# Editing a minibinder against a Ruminococcus leucine-rich repeat protein

The binder covers a surface near the C-terminal end of a leucine-rich repeat protein from Ruminococcus, whose sequence here may represent a single domain. On this surface, strands offer backbone hydrogen bonds, a neighbouring helix adds hydrophobic side chains, and charged residues line the rim.

Target sequence: MCTPHFEIQNGVLTKCRMSGVEENVTVTIPDGVTSIGKDAFGGCDALKSITIPDSVISIGDKVFAGCTTLENITIPNGVINIENYAFAGCNSLQSINVSEGNSNYLSCGGVLFDKSKSVLIKYPEGEKDTSYIIPDGVTSIGDFAFMYCISLKSITIPENVTSDEVTVTVKVNPIAMKMWALKYSRHIKVIFPQSLVDEIKDDIDFAKKNYE

Starting binder: VDSNAYITYIANLPGIDLSELAEPTGESPEEIIEEIEAIDADTEEEIQKTSELLMDLLYELVLETRRSRQ

Structure prediction before any mutation:
């Protein structure tokens, strides 16, 4: 069994080191942790299950980034803030659940919403459905809600949603797609394959430096 | 060697008037996807055609979204 080692400073879990080579690691974050820091579980590709205690108030940027074996997670009662990239690259994550006592978030069908179910925050990346119907009453879609949701080909948007986002999968030359996506980068976000995403990020980073 | 790959993207169109960039095609998004997938874009002409079809697809997807919202 893998034994996690936690680096904790003033209630902030800054890093979890995963020793051992076994898969299906289950981790329980110690009581008294109030914030899970940026990248704390980044790249923990053996992490299958995690228990987050009710003392946690904040889940930071990229906390579970690249946790490719994480299949589900439960947001406990105390959490009031989840940063946008917390679940980026959790490509086996089938469900994001929320404890019934949480005052800020709601899970419906494994999809993360705000408590009033008016903001769709994150669709789990491991969901295999090719279409999704956004529930009636949703008025806003988070900027990263469908990031890396590669199975989705269509999203049905209810009348009162304020964004015109669609997810598209097409078999196309990557060079042609990259040129088109860079030209329309204000409106087009490539989310798969990761190699193309990285190329686009690199090009945008270089271009940004020209104007600084 | 097949140079085409399955690529997934999100299209979000706030604040842009696509009527200045594309014209309605009368084709369904599925028909346009089939045209894109049929092109092995090895030449500049084929890359340009692919780019035009990607814009046509984006335009038709926005129209479908707006019609479903009325």
């Amino acid at each position: 069994m893998c034994t996690p080692h936690f680096e904790i400073q003033n209630g902030v879990l800054t890093k979890c080191r995963m020793s051992g080579v076994e898969e299906n690691v289950t981790v329980t974050i110690p009581d008294g942790v109030t914030s899970i820091g940026k990248d704390a579980f980044g790249g923990c590709d053996a992490l299958k299950s995690i228990t987050i205690p009710d003392s946690v108030i904040s889940i930071g940027d990229k906390v579970f980034a690249g946790c490719t074996t994480l299949e589900n997670i439960t947001i406990p009662n105390g959490v009031i803030n989840i940063e946008n990239y917390a679940f980026a690259g959790c490509n086996s994550l089938q469900s994001i659940n929320v404890s019934e006592g949480n005052s800020n978030y709601l899970s419906c069908g494994g999809v993360l919403f705000d408590k009033s179910k008016s903001v769709l925050i994150k669709y789990p990346e491991g969901e295999k459905d090719t279409s999704y119907i956004i529930p009636d009453g949703v008025t806003s879609i988070g900027d990263f809600a469908f990031m890396y949701c590669i199975s989705l080909k269509s999203i049905t948007i209810p009348e009162n949603v304020t964004s015109d986002e669609v997810t598209v999968t097409v078999k196309v030359n990557p060079i042609a797609m990259k040129m088109w996506a860079l030209k329309y980068s204000r409106h087009i976000k490539v989310i798969f394959p990761q190699s193309l995403v990285d190329e686009i990020k690199d090009d945008i980073d270089f271009a940004k430096k020209n104007y600084e | 060697v097949d140079s085409n790959a399955y690529i997934t993207y999100i299209a979000n169109l706030p604040g842009i008037d696509l009527s200045e960039l594309a014209e309605p095609t009368g084709e369904s998004p599925e028909e346009i996807i089939e045209e894109i997938e049929a092109i092995d874009a090895d030449t500049e002409e084929e890359i340009q055609k692919t780019s035009e079809l990607l814009m046509d697809l984006l335009y038709e997807l926005v129209l479908e979204t707006r019609r479903s919202r009325q």

All structures and outcomes here reflect how a computational model sees the interface, and none comes from an experiment.

The 70-residue binder pairs its strand with target segments V166–V172 and H187–F192. Its first helix rests against target V170–V172, while its second runs from target A176 past W180 toward D164. Residues numbered above 70 always belong to the target. Each trial edits the best design so far, called the parent sequence, and is judged against it.

## The strand and the second helix

Trial 1 edits the binder's strand. Once T8I+Y9F+N12G is made, the predicted interaction with the target is undermined. In the parent sequence, the side chains of T8 and N12 hydrogen-bond to target T169 and E165, and Y9 sits among V168, M177, W180, I188 and V190. The variant cannot be placed reliably on the target, so its contacts are unknown and no single edit can be blamed. The starting design remains the parent sequence.

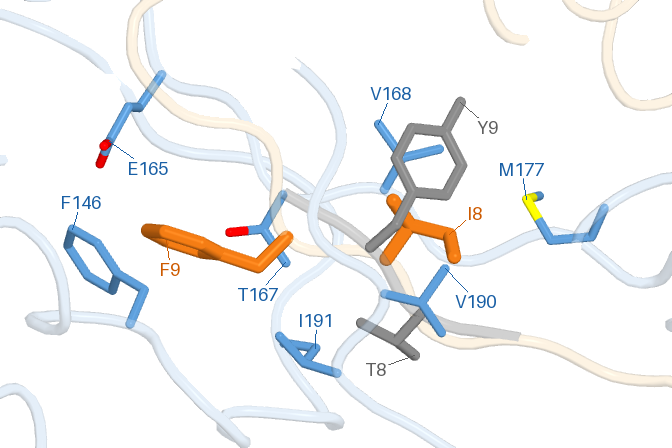
Y9F and T8I overlaid on the earlier pose near target V168, M177 and I191, with old side chains gray, new ones orange and target residues blue. Only one of the repeated predictions is pictured each time, with dashes for its possible hydrogen bonds; the discussion ignores those that don't recur across predictions.

Trial 2 puts V1N+T50Q+M55D in the binder, which is predicted to strengthen binding. On the second helix, T50 rests against target A176, whereas the longer Q50 reaches V172 and hydrogen-bonds to the backbone of N173. D55 trades methionine's packing against target W180 and Y184 for a salt bridge with K183, while N1, at the binder's tip, only grazes the target. Binder I47 and L58 also gain contacts. The new polar links plausibly help, though the edits are not tested separately. All three are carried forward.

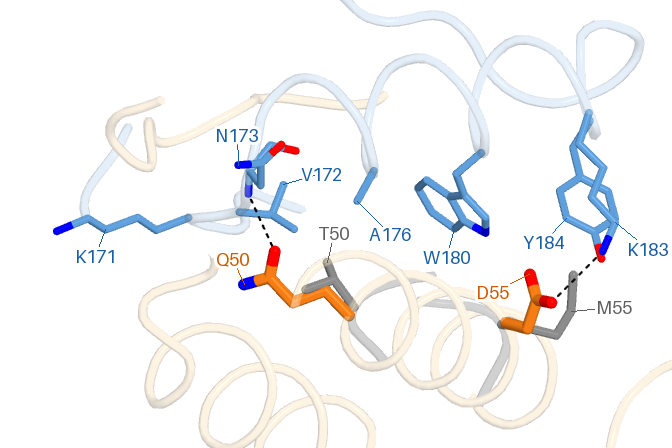
T50Q and M55D near target V172, N173, A176, W180, K183 and Y184.

## The hydrophobic face of the second helix

Trial 3 tests I47A. As far as predicted binding goes, the edit is strongly detrimental. Binder I47 covers target N173, I175 and A176, where the target's helix begins, but alanine retains only a faint contact with A176. Binder A41 also loses its backbone hydrogen bond to N173, although it still lies against that residue. A lone methyl group seems too small to seat this end of the helix, so I47 stays.

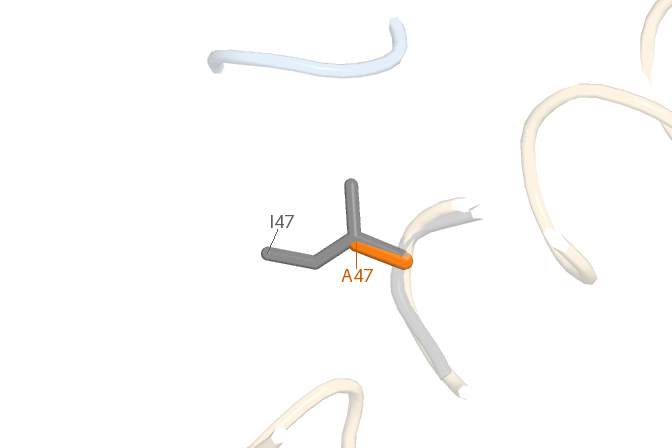
I47A, with no target residue near enough to be drawn.

Now, when it comes to L61V in trial 4, predicted binding stays about where it was. Both side chains touch target V166, and nearby binder L58 exchanges its contact with Y184 for one with I188. A shorter aliphatic side chain appears sufficient here but offers no advantage, and the parent sequence keeps L61.

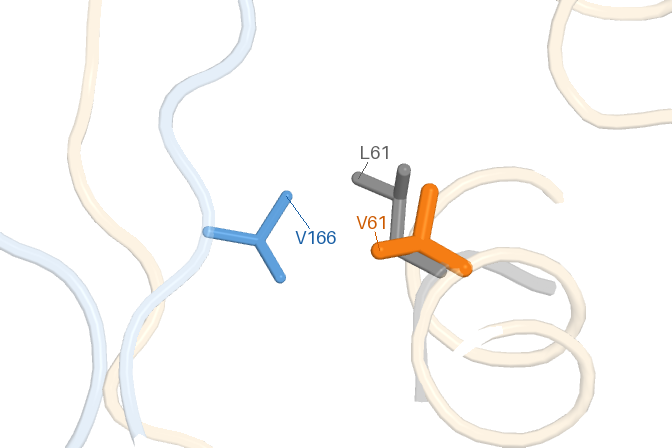
L61V beside target V166.

Once L58M is made in trial 5, the modelled interaction weakens. Methionine keeps leucine's contacts with target W180 and Y184 and adds I188, while binder N12 stops packing against H187. These contacts do not clearly explain the decline, although holding a more flexible side chain in place may carry a cost. L58 is retained.

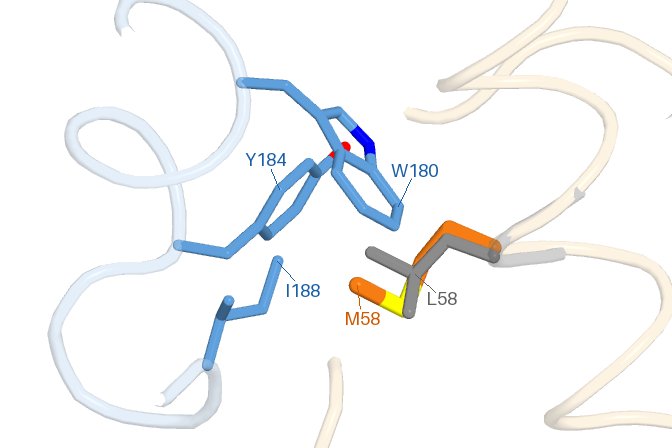
L58M among target W180, Y184 and I188.

## The strand and its surroundings

Trial 6 brings S3R+I7L+Q50R into the binder and greatly weakens predicted binding. R3, in the opening loop, only skims the target, as serine does. R50 lies against target M177 and gives up glutamine's contact with V172 and its hydrogen bond to N173. Binder A41 loses its own bond to N173, and I36 loses contact with V172.

The strand's alignment also differs. In the model of this parent sequence it sits one residue out of step with the start, so I7 faces target Y148, T169, I191 and F192, whereas L7 faces V170, V172, M177 and V190. Such shifts make individual strand contacts less certain. Disruption around N173 is a plausible cause of the loss, but the edits cannot be separated, and none is kept.

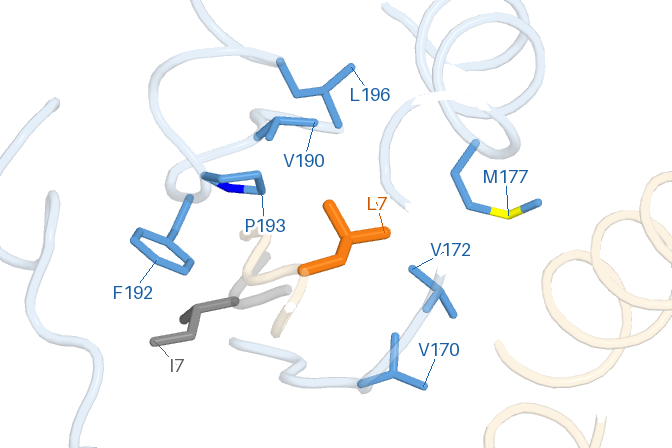
I7L near target V170, V172, M177 and V190.

Trial 7 makes I16T in the loop after the strand. For binding the target, this is predicted to be detrimental. Both residues touch target H187, but binder N12 again loses its packing there. The smaller, more polar threonine probably covers the histidine ring less well, and I16 stays.

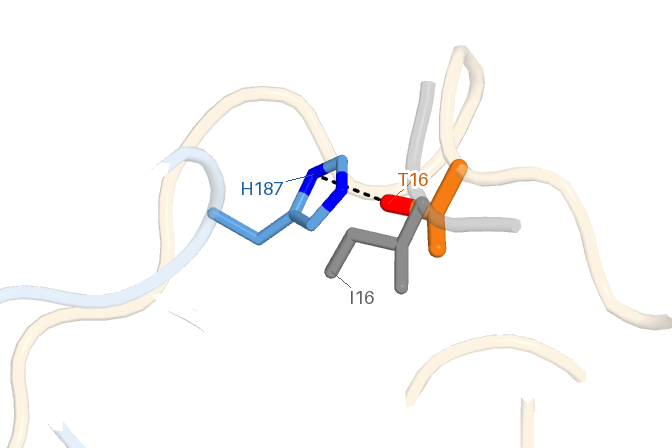
I16T beside target H187.

## Around target W180 and D164

When it comes to L54Y in trial 8, computed binding gets worse. L54, on the second helix, nestles against target A176, M177 and W180, and its backbone hydrogen-bonds to W180. Tyrosine keeps the packing and also reaches V172, but the hydrogen bond disappears. The ring may be too bulky for the helices to meet as before, so leucine remains.

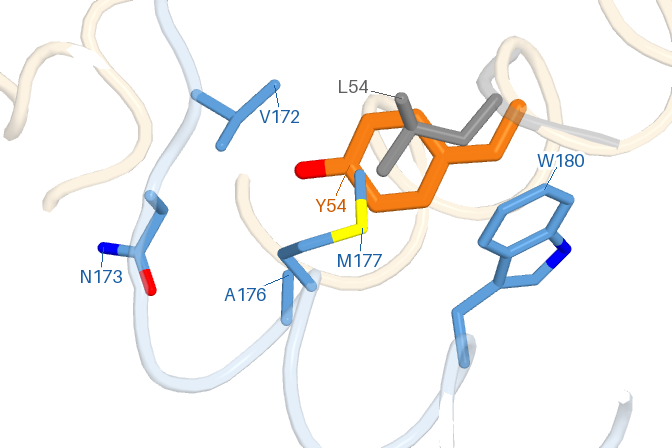
L54Y among target V172, A176, M177 and W180.

Once T8I+N12G+T65Y is made in trial 9, the predicted interaction is undermined. I8 preserves the backbone bond to target V168 that T8 makes in this alignment. N12 bonds through its backbone to target D164 and H187, while glycine scarcely meets either, perhaps because its flexibility loosens the strand's end. Late in the second helix, Y65 leans on target D164, where threonine only brushes S163. The result does not show what each edit contributes, and the set is dropped.

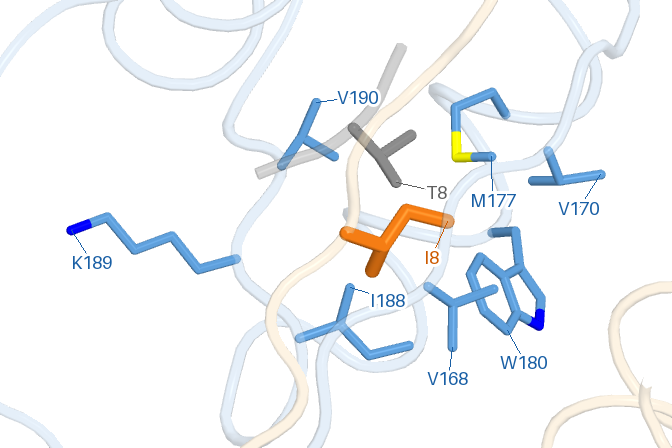
T8I near target V168, M177, W180 and V190.

Trial 10 places D55Y in the binder, which is expected to weaken binding. Tyrosine lies across target W180, K183 and Y184 but cannot form aspartate's salt bridge with K183. Charge pairing seems more valuable here than broad packing, which also fits trial 2, where aspartate replaces methionine. D55 is retained.

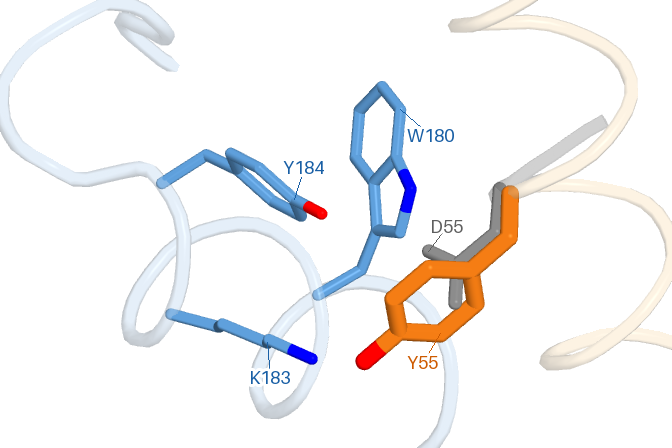
D55Y beside target W180, K183 and Y184.

## The ends of the strand and the first helix

Trial 11 combines D2N+Y6Q+L13Y. As far as predicted binding goes, the combination is roughly neutral, although the binder shifts on the target. N2 touches target K171 and V172 and bonds to the backbone of N173, whereas D2 has no stable partner in this parent sequence. Y6 occupies a hydrophobic patch that includes target V172, M177 and L196, but Q6 instead bonds to the backbones of F146, Y148, I191 and F192. Y13 loses leucine's hold on D164 and V166 and merely grazes R186. Gains and losses may cancel, and the parent sequence is unchanged.

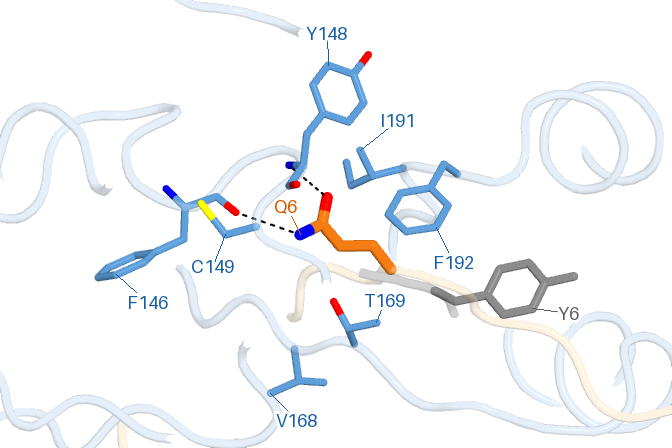
Y6Q near target F146, Y148, I191 and F192.

Now, with L13F in trial 12, modelled binding gets worse. Just past the strand, L13 packs against target V166 and shares a backbone hydrogen bond with D164. Phenylalanine loses both and makes only glancing contact with H187. Tyrosine loses the same contacts in trial 11, which suggests that aromatic rings fit poorly here and that the accompanying edits compensate in that variant. L13 stays.

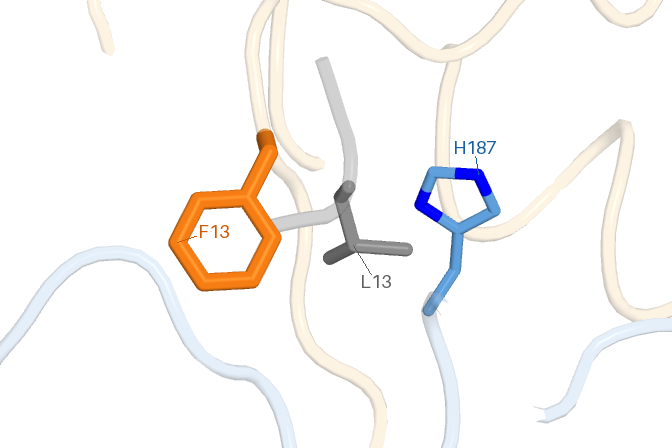
L13F near target H187.

Once Y6V+I36L+E37Q is made in trial 13, the computed interaction weakens. V6 keeps most of tyrosine's contacts but no longer reaches target P174. On the first helix, L36 touches target V170 and V172 just as isoleucine does. Q37 still rests against K171 but loses glutamate's hydrogen bond to that backbone and its salt bridge with K153. The missing charge is a reasonable suspect, though it is not tested alone. None of these edits is kept.

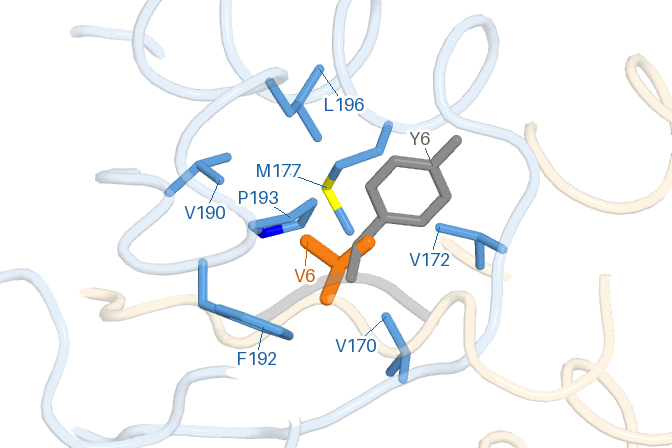
Y6V among target V172, M177, P193 and L196.

## Along the second helix and the middle of the strand

Trial 14 introduces T65Y alone, which is predicted to strengthen binding. Threonine hardly reaches target S163, while tyrosine both packs against D164 and hydrogen-bonds to it. Its length and polar tip appear to bridge the gap to this target loop, and Y65 joins the parent sequence. Trial 9 makes the same edit on the same background, so its loss points to T8I, N12G or the two together.

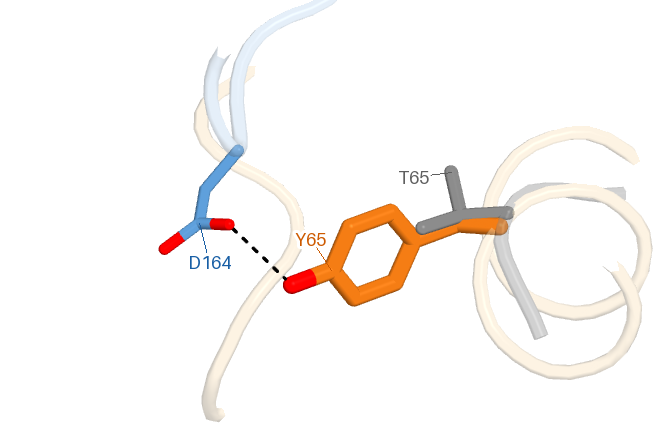
T65Y beside target D164.

Trial 15 tests Y9F. As far as binding the target goes, the edit is predicted to be beneficial. Either ring sits among target V168, M177, W180, I188 and V190, with the same backbone bond to V168. This pocket is largely nonpolar, so removing the hydroxyl probably avoids the cost of burying a polar group.

Elsewhere, binder P14 gains a backbone bond to H187, I33 meets V170, and E37 pairs with K153, while Y6 and T8 lose contacts with S154 and I155. F9 is carried forward. Its result also casts suspicion on the other two edits of trial 1, although the background differs.

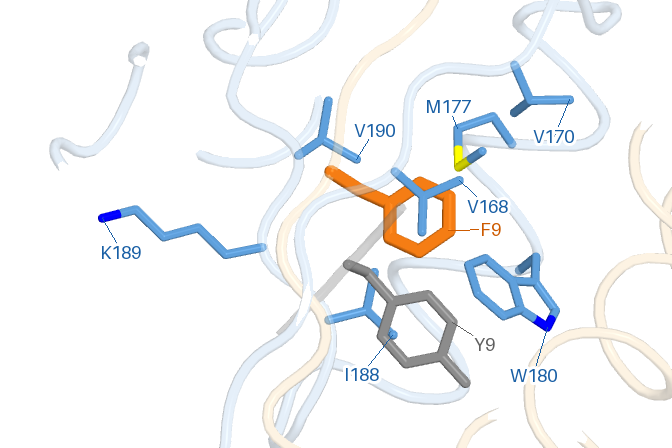
Y9F among target V168, M177, W180, I188 and V190.

When it comes to I47L in trial 16, predicted binding stays about the same. Leucine keeps the contacts with target N173 and I175 but loses A176. Set beside the large loss with alanine, this suggests that hydrophobic bulk matters more than exact branching. The parent sequence keeps I47.

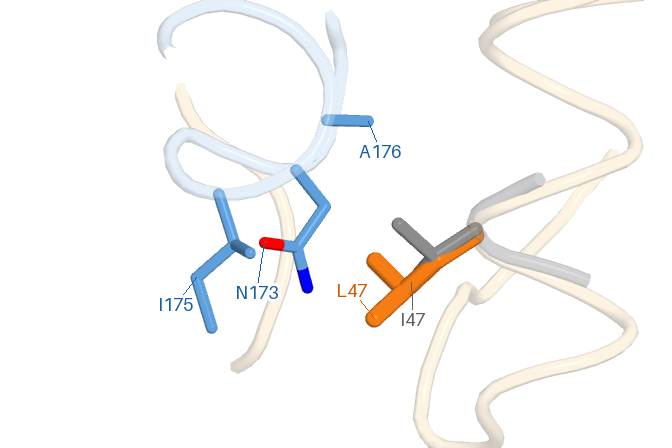
I47L beside target N173, I175 and A176.

Once Y65W is made in trial 17, the modelled interaction is essentially preserved. Tryptophan still hydrogen-bonds to target D164, though without tyrosine's packing. Binder N12 loses its packing against H187, and E37 its salt bridge with K153, at no evident cost. Either large aromatic hydrogen-bond donor seems able to serve here, and Y65 remains.

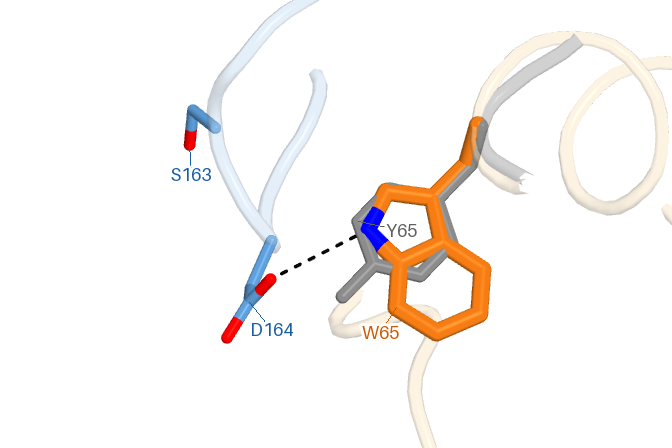
Y65W near target S163 and D164.

## The whole interface

The best design overall is the trial 15 variant, which carries V1N+Y9F+T50Q+M55D+T65Y. It is predicted to bind far better than the start, and its interface is modelled with confidence.

Final binder: NDSNAYITFIANLPGIDLSELAEPTGESPEEIIEEIEAIDADTEEEIQKQSELLDDLLYELVLEYRRSRQ

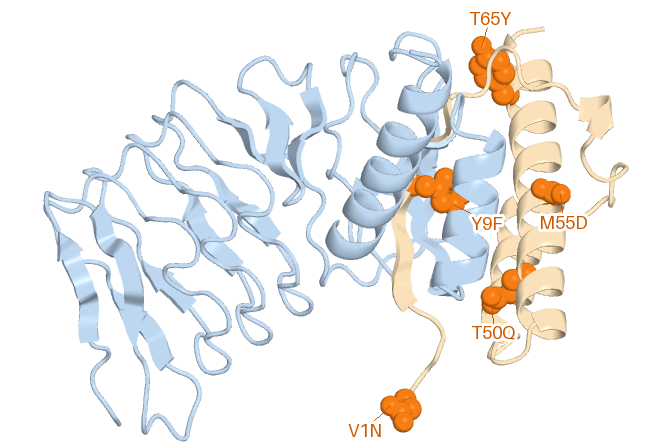
The final complex, with the target pale blue, the binder pale orange and the side chains that differ from the start as orange spheres.

The predictions favor a binder whose strand, at positions 5–12, pairs with the target's backbone and directs hydrophobic side chains toward target M177. In the final model these are I7 and F9, with phenylalanine preferred to tyrosine at position 9. The strand's alignment varies between models, and replacing T8 and N12 together with isoleucine and glycine is disfavored. In the following loop, L13 against target V166 fares better than phenylalanine, and I16 against H187 fares better than threonine.

On the second helix, the predictions favor isoleucine or leucine at 47, leucine at 54 and 58, and leucine or valine at 61. Around that hydrophobic face they favor polar partners, with aspartate at 55 for target K183 and tyrosine or tryptophan at 65 for target D164. Binder Q50 and E37 also look worth keeping, though the evidence comes only from combined edits. The clearest single change to avoid is shrinking position 47 to alanine. Tyrosine at 54 or 55 and methionine at 58 are also best avoided, since each touches more of the target yet weakens predicted binding.